The target is a DUF1987 domain-containing protein from Bacteroidota.

Target sequence: MKDLVLLTSPETPYFPEIRCYYNSAECRIMGESYMEDARKFYNPITEWIQQMLESEGKIKLSVRLIYFNTSTSRTLLQMLKMLALYRQKGANIQIEWSYPAEDPDLKNDIEDLCQEAGIDAHLIPM

Starting minibinder: GITKEDALEIVKEEYGDDLSEVLEAIENDDDDRLDELLDAVEDNEEVNAYLQTLIFKFSYIETDDETDQDMAAEAIDATARDLAAAIRAAN

Backbone model:
Amino acid sequence: MKDLVLLTSPETPYFPEIRCYYNSAECRIMGESYMEDARKFYNPITEWIQQMLESEGKIKLSVRLIYFNTSTSRTLLQMLKMLALYRQKGANIQIEWSYPAEDPDLKNDIEDLCQEAGIDAHLIPM
Amino acid sequence: GITKEDALEIVKEEYGDDLSEVLEAIENDDDDRLDELLDAVEDNEEVNAYLQTLIFKFSYIETDDETDQDMAAEAIDATARDLAAAIRAAN
């Protein structure tokens, strides 16, 4: 399976940067997420991660979103629920989620998403 | 909103000299040709990444959902600019 790399531009930061690498079993989501239809954007990333889990039984997901809207929040929740089901089946899943250190409300929102999905993440202040 | 056809026409006008083969493949929904073009730049990580991004964003704007069309069109134009610059830097 091929790597998935989606870049963004400083002038149009609406879509996050995506870097998913098969050989290291790693997927990174970085930047800001403003899409009103976040599901359409994230579906290929979720499918990539699912293929990684089916083929190698492991993934490291790193999220560094300094802002994400309600549509992204709901989409990330569904992605986390999928990860929770794979971990329950024995997959090796590591989640690192970076948040601005000055934004404790965002930290709490991330914790609430992880709790609702039934999977823990390592929260990293930045 | 800005449709796929509108975005394609704008990018052809601005970057057609650098991107003609890619834009023709996108216009024709020629997935085999797009795979060939991606394979041809596999060794150039920057060109490959911007090409993946451009293909993705045109696919994103193709849906029958008008949501995000203006944002997608702006991002397509910026990506086309960066891809063209990366191709020129590689040559």

All structures and effects described here are predicted by computation, and none has been checked by experiment.

## Mutant 1: K57S+D68E+M71E+A78L

In the starting binder, Lys57 hydrogen-bonds to the backbone of target Leu7 and lies against Phe15. Asp68 bonds to the target backbone at Glu36 and Asp37, Met71 rests on target Tyr14 and Met35, and Ala78 grazes the surface.

The mutant underperforms in silico. Glu68 keeps the backbone bonds and Leu78 reaches target Glu11 and Thr12, but Ser57 makes no lasting contact, and positions 68 and 71 both lose target Met35. Reduced nonpolar packing may be responsible.

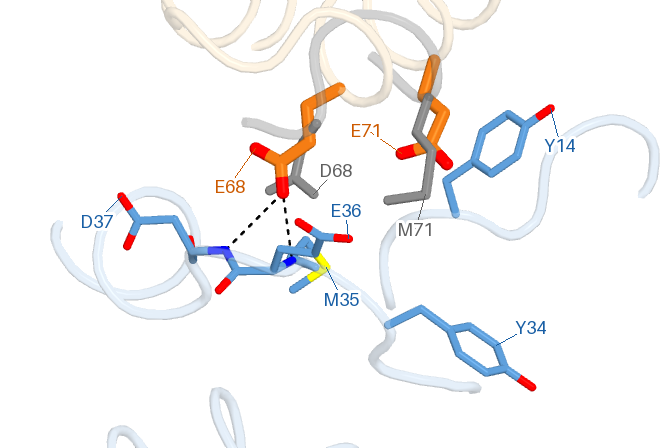
D68E and M71E near target Tyr14, Met35, Glu36 and Asp37, with old side chains gray, new ones orange and target residues blue. Dashes in these pictures mark polar contacts in a single prediction; only those that persist from model to model count as bonds in the text.

## Mutant 2: D68L

Binder Asp68, in helix 4, bonds to the target's Glu36–Asp37 backbone despite the nearby negative charge of Glu36.

Predicted binding is much weaker with leucine. It touches target Met35 but cannot accept hydrogen bonds, which suggests that those bonds matter more than relief from charge repulsion.

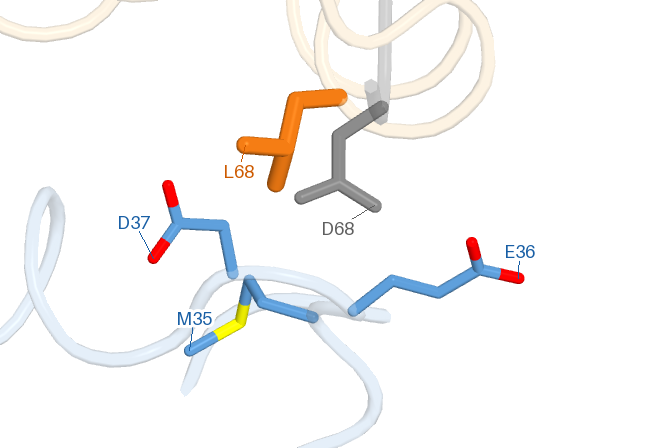
D68L beside target Met35, Glu36 and Asp37.

## Mutant 3: T53Q+D65N+R81K+D82K

Binder Thr53 bonds to the backbone of target Leu7, and Asp65 sits near the like-charged target Asp37. Arg81 forms a salt bridge with target Glu11, while Asp82 hydrogen-bonds to target Ser9.

This combination comes out far behind in the prediction. Gln53 preserves threonine's contacts and Asn65 removes a repulsion, but neither lysine maintains its predecessor's interaction, a plausible source of the loss.

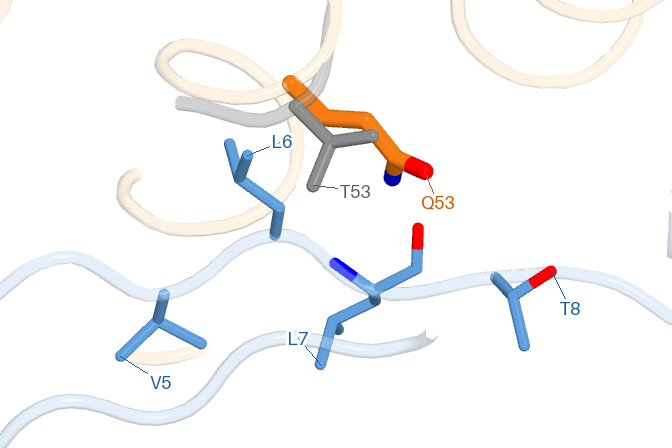
T53Q beside target Val5, Leu6, Leu7 and Thr8.

## Mutant 4: T53L

Binder Thr53, in helix 3, both packs against target Leu7 and bonds to its backbone.

Leucine is predicted to be strongly deleterious. The binder adopts a different pose, with Leu53 against target Met82. A polar side chain here may help hold the helix in register.

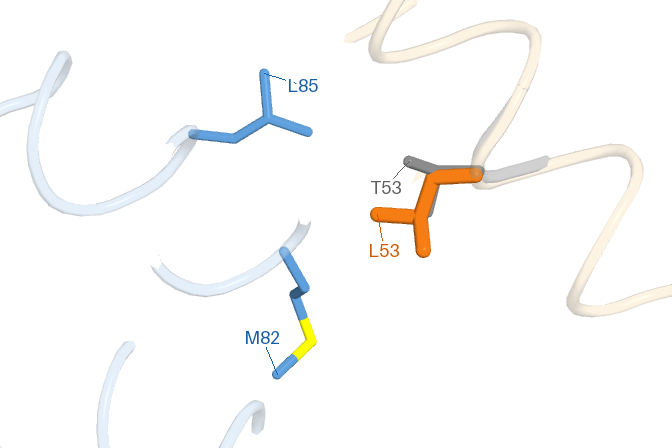
T53L near target Met82 and Leu85, with the old binder overlaid on the new pose.

## Mutant 5: Q52Y+Y60W+D65Y+A72W

Binder Gln52 bonds to the backbone of target Val5. Tyr60 nestles among target Phe15, Lys40 and Phe41 and bonds to the Asp37 backbone. Asp65 lies near that same aspartate, and Ala72 skims target Phe15.

The mutant underperforms badly in silico. Every new ring finds target surface, including Trp72 on Phe15 and Phe41, but the hydrogen bonds from positions 52 and 60 disappear. Added bulk appears a poor exchange for them.

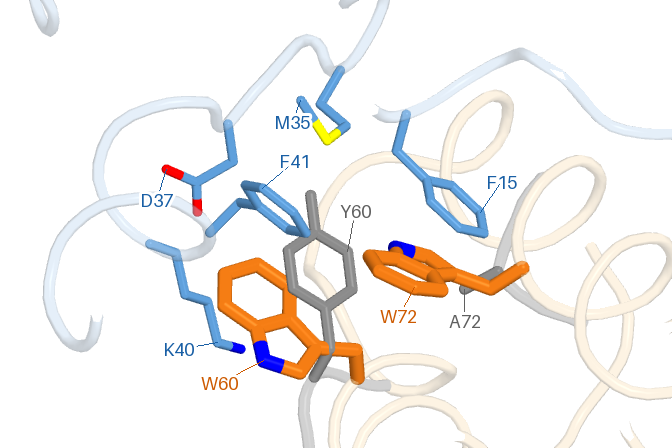
Y60W and A72W among target Phe15, Met35, Asp37, Lys40 and Phe41.

## Mutant 6: D39N+K57Q+T63Q+A72R

Binder Asp39 pairs with target Lys2, Lys57 bonds to the target's Leu7 backbone, and Thr63 bonds to target Lys40. Ala72 has only marginal contact.

Together the substitutions are predicted to be harmful. Arg72 reaches target Tyr14, but Asn39 reduces a salt bridge to a hydrogen bond, and both glutamines pack without bonding. The cost may be shared among these polar losses.

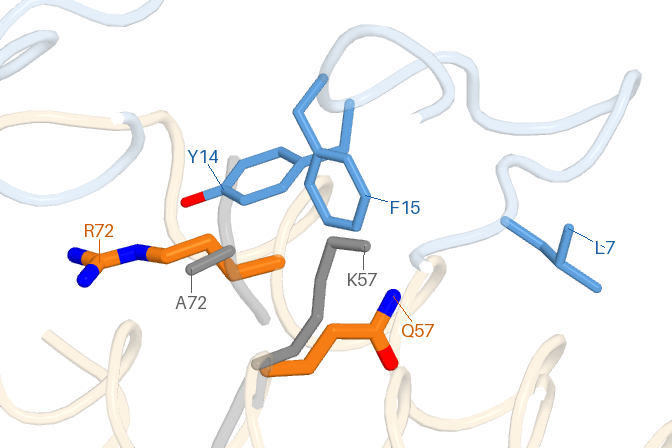
K57Q and A72R near target Leu7, Tyr14 and Phe15.

## Mutant 7: T53N

The substitution again replaces the binder threonine that contacts target Leu7 and its backbone.

Asparagine outperforms threonine in silico, and this mutant becomes the incumbent. Asn53 keeps the backbone bond and also touches target Leu6. Binder Gln52, Phe56 and Tyr60 gain packing on target Val5, Ile45 and Met35, respectively. A snugger fit of helix 3 may outweigh the hydrogen bonds lost at binder Lys57 and the Tyr60 backbone.

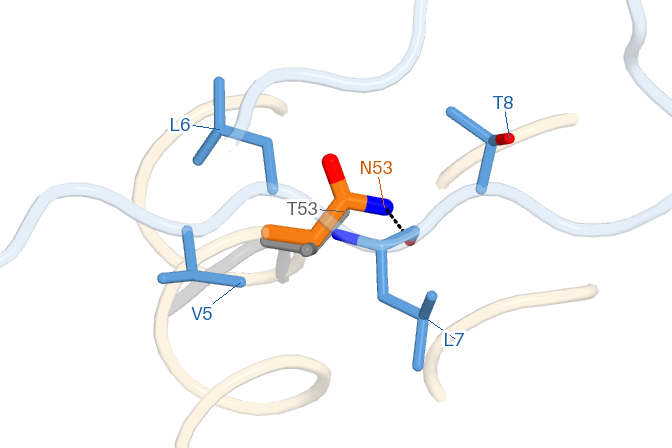
T53N alongside target Val5, Leu6, Leu7 and Thr8.

## Mutant 8: D65S

In the new incumbent, the loop residue Asp65 rests against target Glu36.

Serine is predicted to be neutral and is not kept. It hydrogen-bonds to Glu36, but that target residue now lies close to binder Asp68, whose like charge may offset the gain.

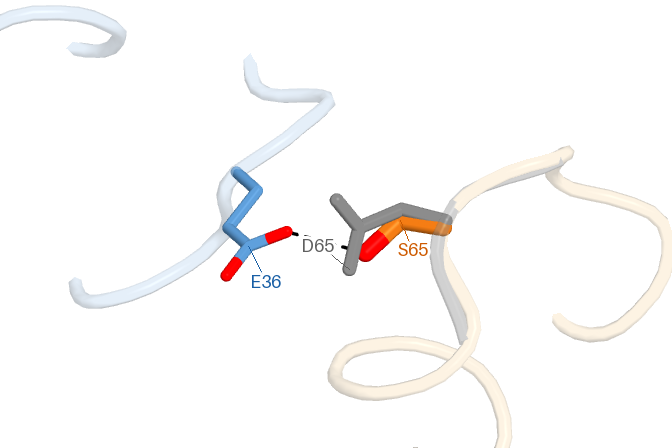
D65S next to target Glu36.

## Mutant 9: D35E

Binder Asp35, in helix 2, only brushes target Lys2.

The longer acid is predicted to be harmless but no help, so the incumbent stands. Glu35 is just as peripheral, and the loss of binder Asp82's bond to target Ser9 carries no evident cost.

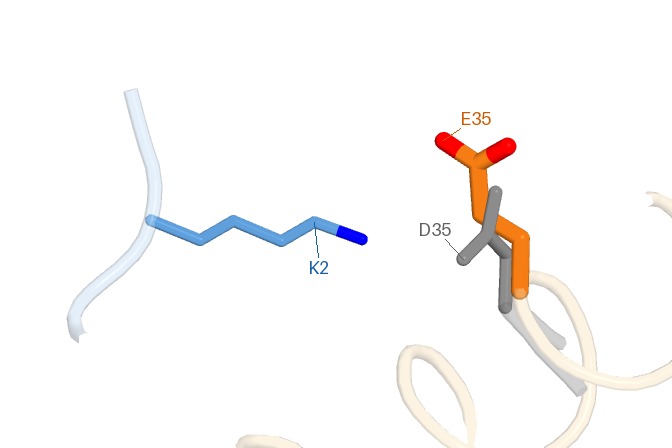
D35E near target Lys2.

## Mutant 10: E74M

Binder Glu74 lies against target Tyr14 and hydrogen-bonds to it.

With methionine, predicted binding is weaker. Met74 leaves the tyrosine and scarcely reaches target Glu11 and Thr12. Binder Asp68 picks up a bond to Tyr14, apparently without compensating, and helix 3 loses some packing.

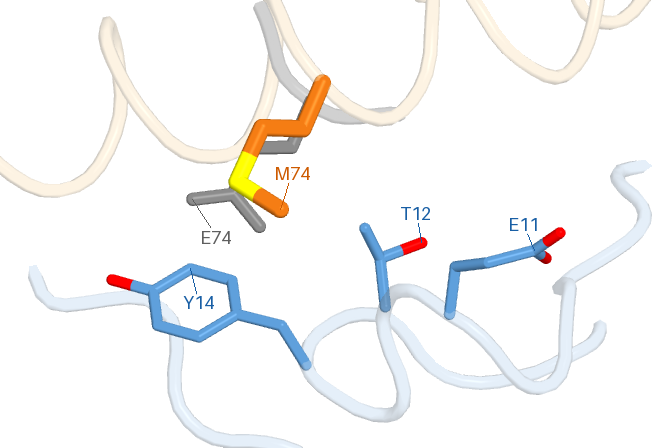
E74M near target Glu11, Thr12 and Tyr14.

## Mutant 11: T63R

In the incumbent's loop, Thr63 bonds to target Asp37 and packs against both it and Lys40.

The mutant falls far behind in the prediction. Arg63 bonds to Lys40 through its own backbone but abandons Asp37. A long cation probably fits poorly beside the target lysine.

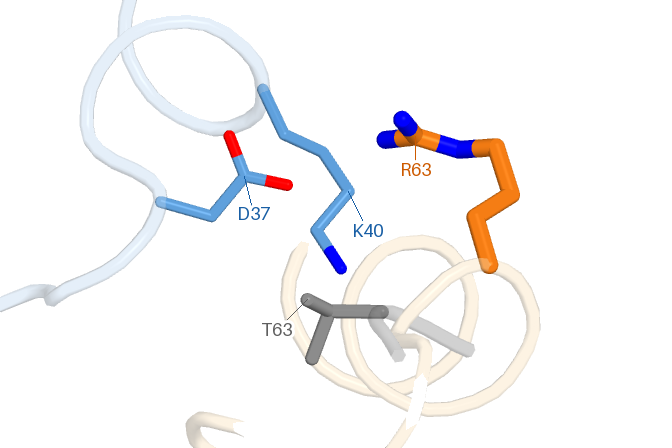
T63R beside target Asp37 and Lys40.

## Mutant 12: F56W

Binder Phe56 occupies a hydrophobic patch formed by target Leu6, Phe41, Pro44 and Ile45.

Tryptophan is predicted to be highly deleterious. It retains these partners and adds target Leu4, yet binder Gln52 loses target Val5 and binder Lys57 loses target Phe15. The larger ring may wedge helix 3 away.

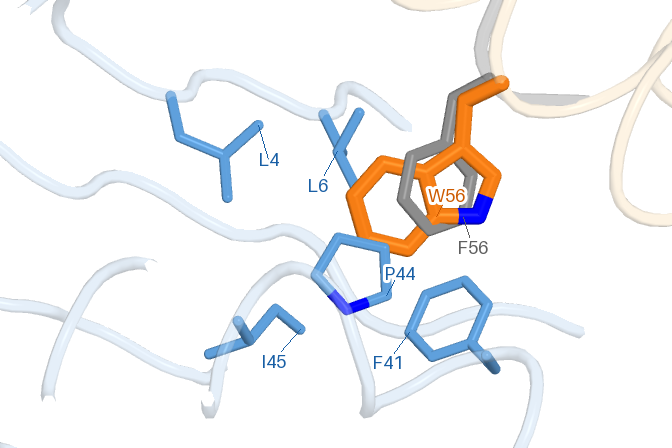
F56W against target Leu4, Leu6, Phe41, Pro44 and Ile45.

## Mutant 13: D35E+N53T+S59D+D65S

Binder Asp35 and Ser59 make only glancing contact with target Lys2 and Lys40, respectively. Asn53 touches target Leu6 and Leu7, and Asp65 touches target Glu36.

This mutant comes out ahead in the prediction and becomes the incumbent. Glu35 forms a salt bridge with Lys2, Asp59 forms another with Lys40, and Ser65 bonds to Glu36. The restored Thr53 keeps the Leu7 backbone bond with less packing. Since D35E and D65S were neutral singly and N53T reverses an earlier gain, S59D is an attractive explanation, but no mutant isolates it.

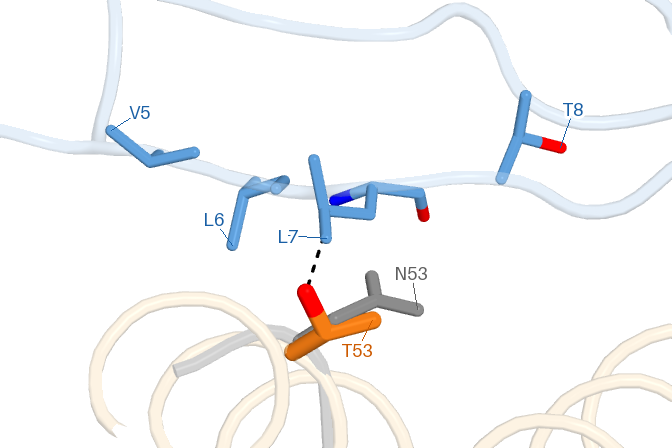
N53T alongside target Val5, Leu6, Leu7 and Thr8.

## Mutant 14: F56Y+Y60L+S65L+A75G

Binder Phe56 and Tyr60 flank target Phe41, with Tyr60 also spanning Phe15, Met35, Asp37 and Lys40. Ser65 bonds to target Glu36, and Ala75 sits on target Thr12 and Phe15.

Predicted binding is far weaker. Tyr56 adds bonds to the target backbone, but Leu60 retains only Phe15, Leu65 and Gly75 largely disengage, and binder Asp59 loses its salt bridge. Removing the Tyr60 ring is one likely contributor.

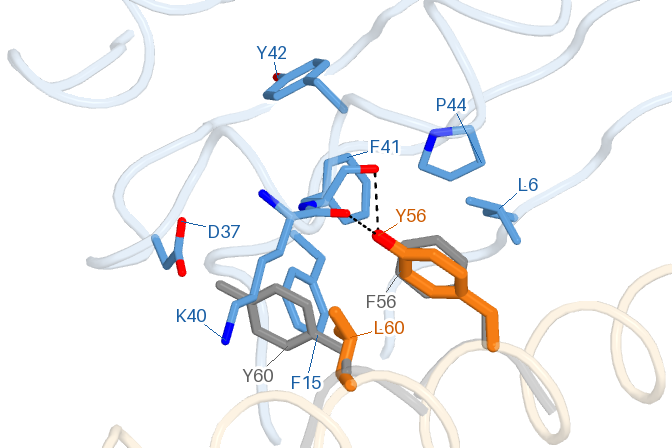
F56Y and Y60L among target Leu6, Phe15, Asp37, Lys40, Phe41 and Pro44.

## Mutant 15: A75S

The methyl group of binder Ala75 fits against target Thr12 and Phe15.

Serine is predicted to be very harmful. It keeps Phe15, loses Thr12 and gains no hydrogen bond to the target. Burying an unpaired hydroxyl could explain so large an effect.

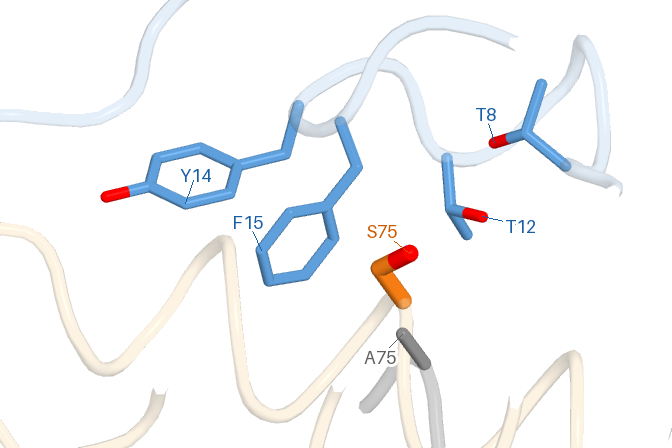
A75S near target Thr8, Thr12, Tyr14 and Phe15.

## Mutant 16: Y50A+F56M+D64T+S65E

Binder Tyr50 covers target Leu7, and Phe56 lies on target Leu6, Phe41 and Pro44. In the loop, Asp64 grazes target Asp37 and Ser65 bonds to target Glu36.

The mutant underperforms the incumbent in silico. Met56 keeps the same partners and Thr64 stays marginal, but Ala50 hardly reaches Leu7 and Glu65 disengages, perhaps repelled by Glu36. Binder Asp59 and Thr63 also lose their bonds to the target, so the cause is uncertain.

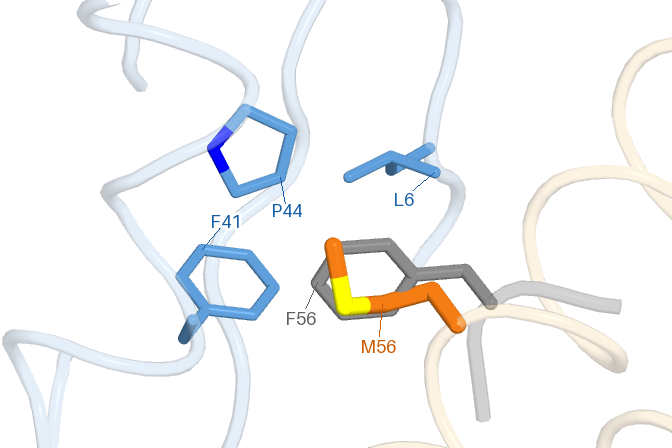
F56M against target Leu6, Phe41 and Pro44.

## What the predictions favor

The best design is mutant 13, which differs from the start by D35E+S59D+D65S and is predicted to bind more strongly, with a confidently modelled interface.

Final sequence: GITKEDALEIVKEEYGDDLSEVLEAIENDDDDRLEELLDAVEDNEEVNAYLQTLIFKFDYIETDSETDQDMAAEAIDATARDLAAAIRAAN

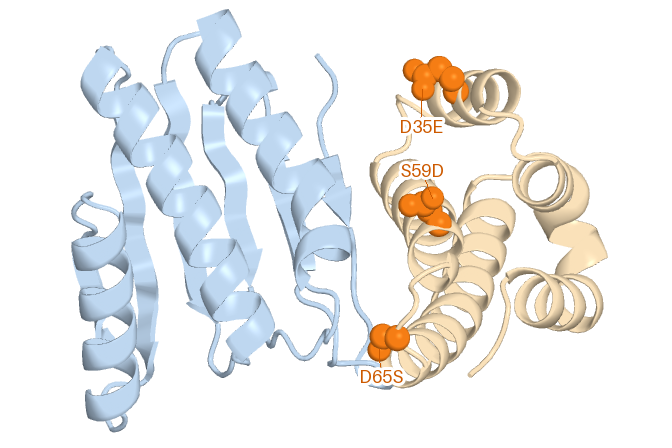
The final complex, with the target pale blue, the binder pale orange and side chains that differ from the start as orange spheres.

The predictions favor a closely fitted nonpolar center: binder Phe56 on target Leu6, Phe41 and Pro44, Tyr60 and Met71 around target Phe15 and Met35, and the small Ala75 against target Thr12 and Phe15.

Around it, they favor polar side chains that bond to the target backbone: Gln52, threonine or asparagine at 53, and Asp68. Binder Thr63 and Glu74 suit target Asp37 and Tyr14, while position 65 accepts serine or aspartate. The best design also complements the target's charges, with Glu35 and Asp39 at Lys2, Asp59 at Lys40, and Arg81 at Glu11, although these salt bridges' individual contributions are unresolved.

The substitutions to avoid, by these predictions, are hydrophobic replacements for the hydrogen-bonding residues at 53, 68 and 74, tryptophan at 56, arginine at 63 and serine at 75.